# Designing a minibinder for a response regulator

The target is a response regulator transcription factor from Pseudomonadota.

Target sequence: MQTRTMKILLVDDHPLFRDGVALLLKELDPAVQIWHASNVREALAALDSGAGIELILLDVILPGTHGLQALEEVRERHPGVPLVMMSSLEDQVTIVRSIQLGAMGFIPKSASSQQMFEALRTVLAHGIYVPPLSLAGMALAIPVQPRTSPVELGLTPRQTQVLRLILEGKPMKLIAQELGLTHNTAKTHVSAVLRVLDVTTRTQAIVAASRMGLVLGDDAS

Starting binder sequence: MSREQLEKLIVDVMLILLQANQEGRISQESFEEIRDELYEAFDYLAQKDYDARRMLRIIIDIAEKLKKNVKMNEEFSEIFEFLFELLKAQ

A model of the two together, with the target as the first chain:
């Protein structure tokens, strides 16, 4: 048995976008009740009204409010209402700051219709939605060292070519394909490069290369 | 080690936690516990006189707990390998 009416507040100053999100929500749950606000003042008025709003979808960029200030204002006044950010701001620090400030998720407004539908389904099921993690974004924490060249490490031109593919994050299958090698032959070349770097995995090679400031010059063409 | 570098490490651990939760690879109980520990780590880092070596130890301990509580697949195995190499590089 089941159903109760979910009460959702949409906060965004773009009526067409709000209408699109509302249509997706109704497709997922036809009984949903939706309140609309175009700014933080209207959002707080709706929350203060006693309507029993159970979820807030909040645009980060609203009239008179910038960045995460809208999130802070709403959370300060209504900390018990789950809130999910919707925003064109997609960098990893912004996503985590939203969660740290109490958001239950972050949906990029650049999401395709299918991604938006999936994110809204997750949120309606009381899950947390975030964009996929990027290993490249994680590498930004690595301290930069003075630059080193492949020649200083004793890498041959062939090994430098192999190392370039490793540093691009390519899986073994693609490395073999780009080098025109069987999987086993590519594995042998990768292992040789790992030994030169004194590491045992491709992930360790990425970290080691970053730590030593390795510069591979333009030897691909 | 700068405050910005330590903050980015905490951010990385939080993002891994959030992804594991989204994929259903961590229990709700463990998710909430580790999330709260990460919030405490952010609070410690915000102190004017924080100890960077202690901060790094806190981050490592949280990352180890997270790895222990995530249902592994090949993707998460690579993610955690990368995370711990980042932590060792400090």

All structures and binding outcomes here are computed, and none is measured in a laboratory.

## Binder helix 2

Problem: What does the binder mutation Y39E do? The starting design has no reliable docked position, so Y39's contacts are unknown.

Solution: Computed binding goes up sharply, and this variant becomes the baseline, the design on which further mutations are made. E39 only grazes target Q100, which hardly explains the gain. Removing the bulky ring may let the binder settle against the target.

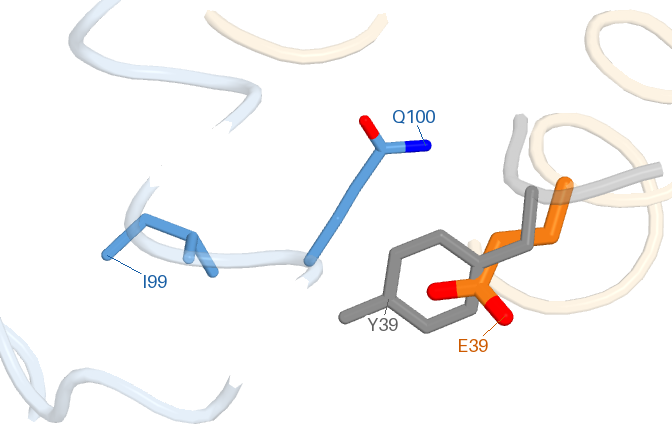
Y39E near target I99 and Q100, with the old side chain gray, the new one orange and target residues blue. Dashes in these pictures mark polar contacts in a single prediction; some don't hold up in repeat predictions, and the text doesn't count them.

## The middle of binder helix 1

Problem: How do L15I and L18F fare together? Binder L15 rests against target Q92, I95, V96 and L133, and binder L18 against target I99 and V130.

Solution: Predicted affinity is much lower, and the baseline stays. The binder no longer docks reliably. Both replacements are hydrophobic, so shape is the likely difficulty, though neither can be blamed alone.

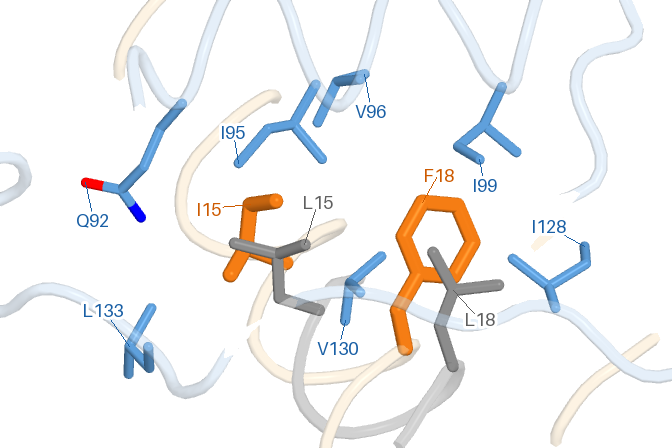
L15I and L18F with target Q92, I95, V96, I99, V130 and L133.

Problem: What follows from Q19I? Binder Q19 hydrogen-bonds to the backbone of target L133.

Solution: The variant is predicted to bind more weakly and is set aside. I19 touches target L133 without a hydrogen bond, and binder I16 loses its contact there. Isoleucine probably adds too little packing to repay those losses.

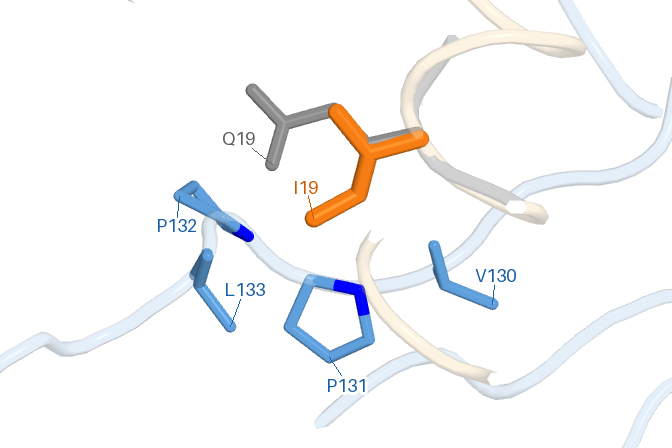
Q19I beside target V130, P131, P132 and L133.

## Binder helix 4 and the start of helix 1

Problem: What is the effect of F82V? Binder F82, on helix 4, lies against target L135, M138, A139, T203, I206 and V207.

Solution: Predicted affinity is about the same, and F82 stays. V82 reaches only target M138, and binder E85 leaves target Q204. Binder E78 and I79 now meet target L135, which may compensate.

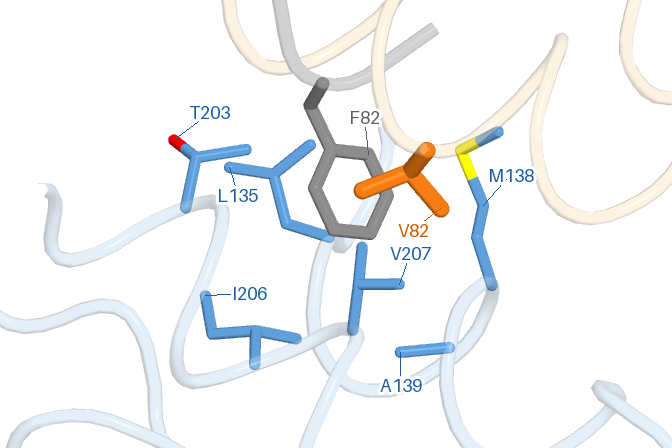
F82V among target L135, M138, A139, T203, I206 and V207.

Problem: How does K8S fare? Binder K8 hydrogen-bonds to target Q92 and the backbone of target G137, and leans on target A141.

Solution: Computed binding hardly moves, so K8 remains. S8 keeps only the A141 contact, while binder F42 gains target R97 and binder E78 gains target L135. The hydrogen bonds may be worth little, or the new packing may offset their loss.

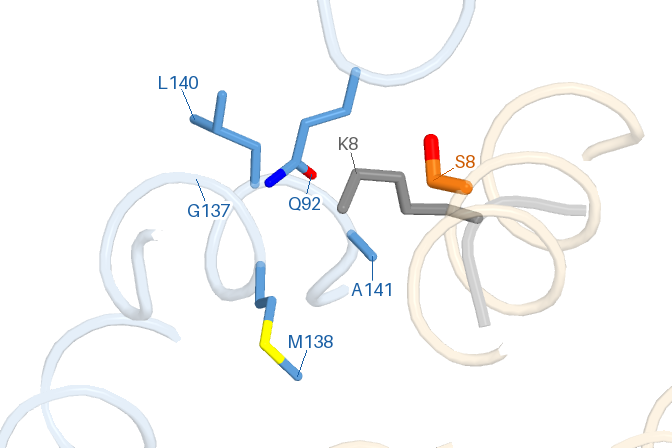
K8S with target Q92, G137, M138, L140 and A141.

Problem: What about Q5V? Binder Q5 just brushes target A141 and P143.

Solution: Predicted affinity is essentially unchanged, and the mutation is not kept. V5 skims target A141, suggesting a position too peripheral to matter much.

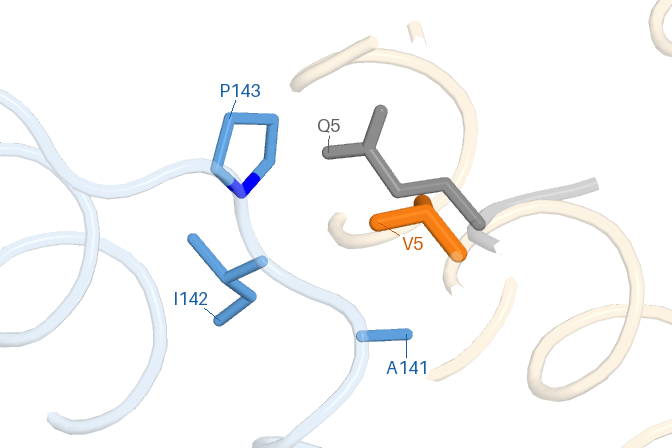
Q5V near target A141, I142 and P143.

## Around target I99, V130 and R202

Problem: What does L18N do? Binder L18 sits against target I99 and V130.

Solution: Computed binding goes down steeply, and the baseline keeps L18. No dependable complex is modelled. A polar amide probably suits these hydrophobic partners poorly, since their side chains cannot replace its hydrogen bonds to water.

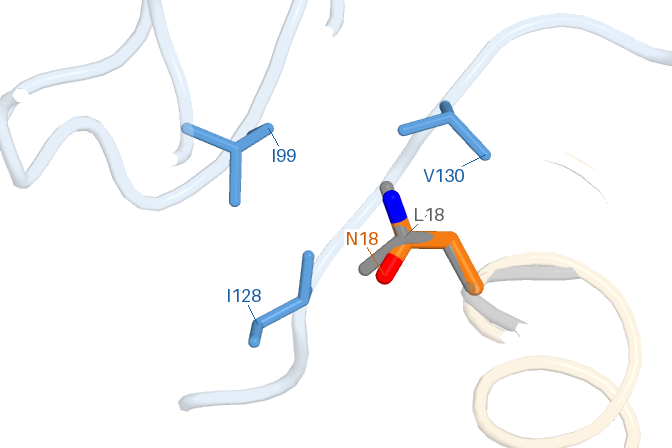
L18N overlaid on the baseline pose, with target I99, I128 and V130.

Problem: What happens with E78A and E81F? Binder E78 forms a salt bridge with target R202, while binder E81 touches target T201 and T203.

Solution: Predicted affinity is lower, and both mutations are dropped. A78 grazes target L135, and F81 meets target Q204. Binder F82 loses target T203 and I206, and binder E85 loses Q204. The missing salt bridge or the shifted packing could be responsible, but this variant cannot separate them.

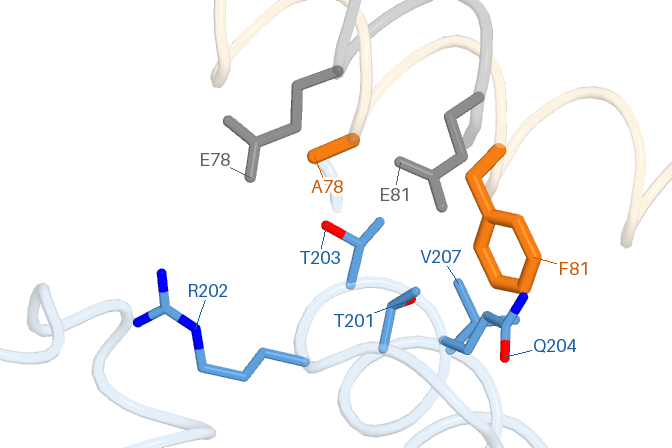
E78A and E81F with target T201, R202, T203, Q204 and V207.

Problem: How do L18A and F42I act together? Binder L18 contacts target I99 and V130, and binder F42, on helix 2, contacts target V96 and Q100.

Solution: The variant is predicted to bind far more weakly and is discarded. Its placement on the target becomes uncertain. Both side chains shrink, so lost hydrophobic packing is plausible, with each mutation's share unknown.

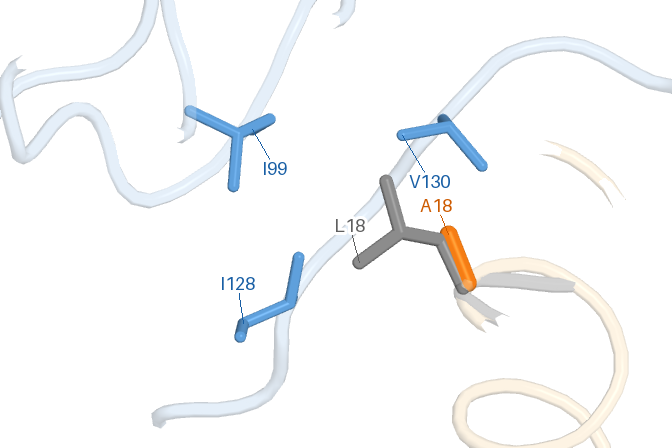
L18A overlaid on the baseline pose, with target I99, I128 and V130.

Problem: What comes of Q22V? Binder Q22 lies against target Y129 and hydrogen-bonds to the backbone of target V130.

Solution: Computed binding goes down, so Q22 stays. V22 still touches Y129, but its side chain cannot make the hydrogen bond, the likely cost. Binder E85 also loses contact with target Q204.

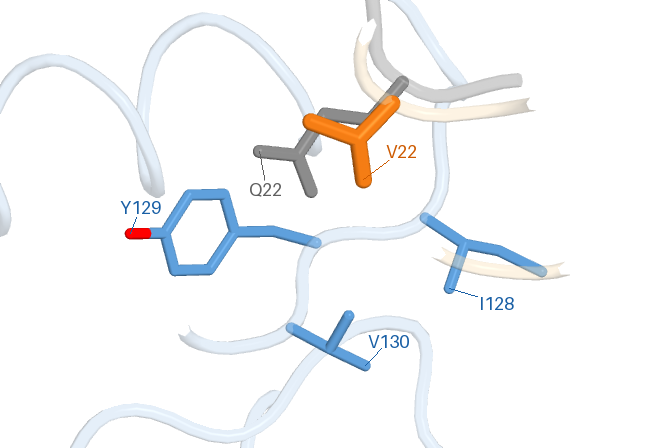
Q22V beside target I128, Y129 and V130.

Problem: How does L18E fare? The binder's leucine here covers target I99 and V130.

Solution: Predicted affinity is far lower, and the baseline stands. No reliable docking emerges. Burying a charge is costly, and the result agrees with L18N in suggesting that this spot needs a nonpolar side chain.

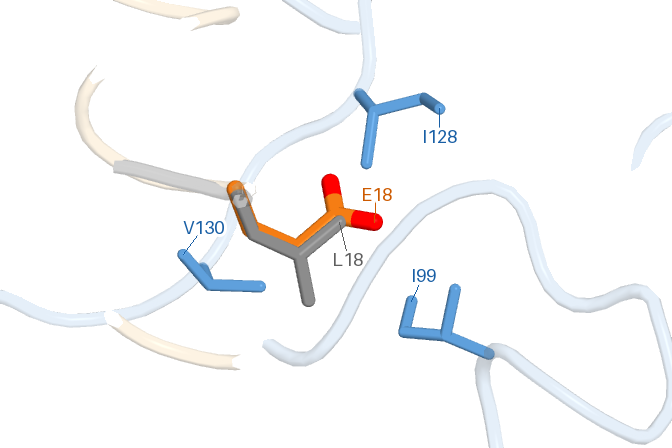
L18E overlaid on the baseline pose, with target I99, I128 and V130.

## The target loop from V130 to L133

Problem: What does L15Y do? Binder L15 touches Q92, I95 and V96 on a target helix, and L133 on the target loop.

Solution: The variant is predicted to bind more tightly, and L15Y joins Y39E in the baseline. Y15 keeps those partners, adds target V130 and hydrogen-bonds to the backbone of target P131, although binder I16 loses target L133. The ring probably bridges helix and loop more fully, with its hydroxyl as an anchor.

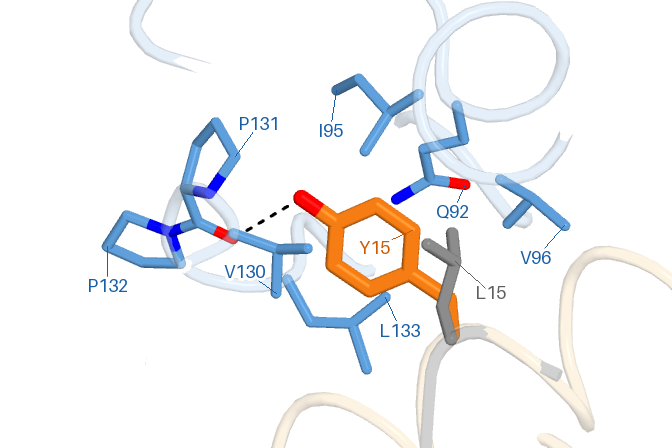
L15Y with target Q92, I95, V96, V130, P131 and L133.

Problem: What follows from Y15M? Binder Y15 contacts target Q92, I95, V96, V130 and L133, and bonds to the target's P131 backbone.

Solution: Computed binding goes down, and Y15 is retained. M15 lacks the V130 contact and the hydrogen bond, and binder Q19 stops packing against target L133. This supports the idea that tyrosine offers more than hydrophobicity.

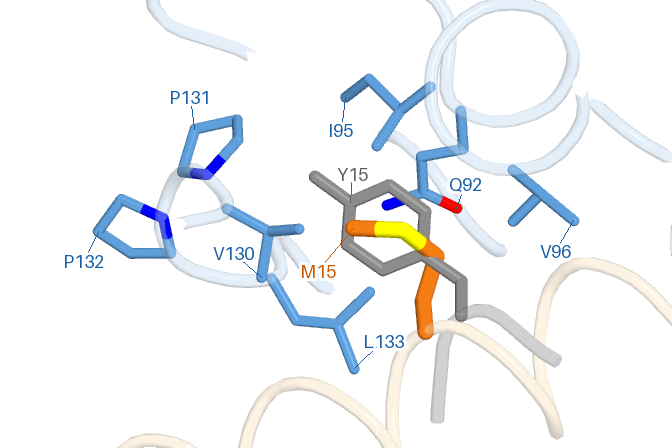
Y15M with target Q92, I95, V96, V130, P131 and L133.

Problem: What is the effect of E75Y? Binder E75, on helix 4, has no consistent target contact.

Solution: Predicted affinity is lower, so E75 remains. Y75 brushes target L133. Binder Q19 gains contacts with target V130 and P132 and a hydrogen bond to the target's P131 backbone, while binder E85 loses target T203. These changes do not readily explain the decline.

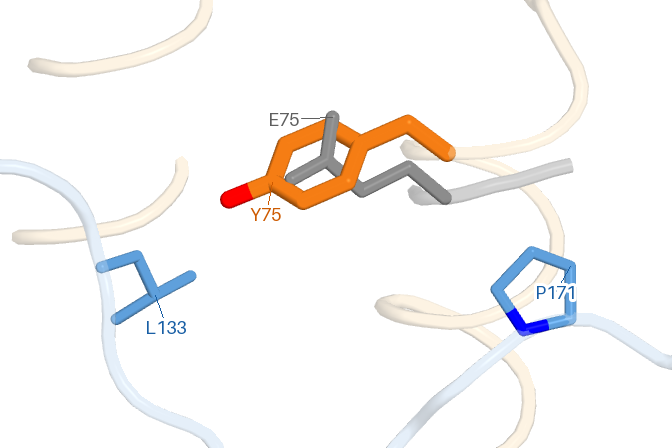
E75Y with target L133 and P171.

Problem: How do V11S and Q19Y fare together? Binder V11 touches target Q92, V93 and V96, while binder Q19 rests on target L133 and hydrogen-bonds to its backbone.

Solution: Predicted affinity is higher, and both mutations enter the baseline. S11 keeps V93 and V96, and Y19 trades the hydrogen bond for packing across target V130, P132 and L133. Binder K8, I16 and E78 gain target V93, L133 and L135, respectively. Binder E78 loses its salt bridge to target R202, and binder E81 leaves target T203. A broad ring may cover the loop as isoleucine cannot, but neither mutation is tested alone.

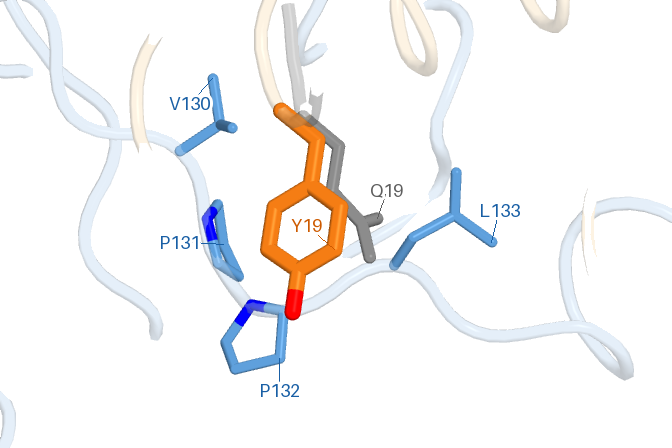
Q19Y beside target V130, P131, P132 and L133.

## The whole interface

The best design carries V11S, L15Y, Q19Y and Y39E. It is predicted to bind far more tightly than the start, through a confidently modelled interface.

Final binder sequence: MSREQLEKLISDVMYILLYANQEGRISQESFEEIRDELEEAFDYLAQKDYDARRMLRIIIDIAEKLKKNVKMNEEFSEIFEFLFELLKAQ

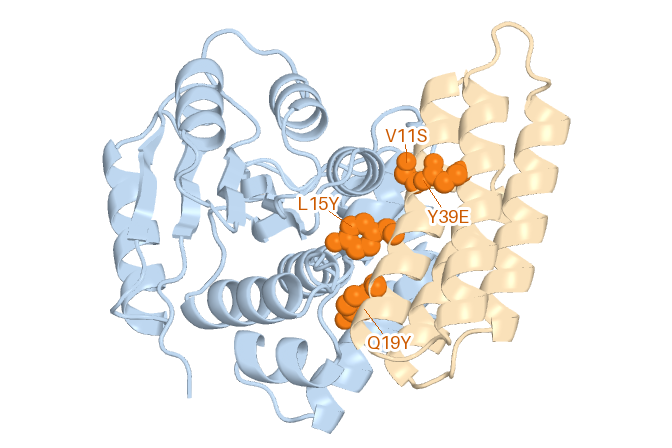
The final complex, with the target pale blue, the binder pale orange and side chains that differ from the start as orange spheres.

The predictions favor a binder whose helix 1 spans the target's Q92–Q100 helix and Y129–L133 loop. On the binder, they favor tyrosine at 15 for packing and a backbone hydrogen bond, leucine at 18 for hydrophobic contact, and glutamine at 22 for another bond to the target backbone. Tyrosine at 19 and serine at 11 are favored as a pair. At 39, glutamate is strongly preferred to tyrosine and hydrogen-bonds to target Q100 in the final model.

Binder helix 4 covers the patch around target M138 and V207, where position 82 accepts phenylalanine or valine. Binder positions 5 and 8 also tolerate the mutations tried. The predictions argue most strongly against polar or charged side chains at 18, and against the pairs L15I with L18F and L18A with F42I. They also disfavor methionine at 15, isoleucine at 19, valine at 22, tyrosine at 75, and E78A combined with E81F.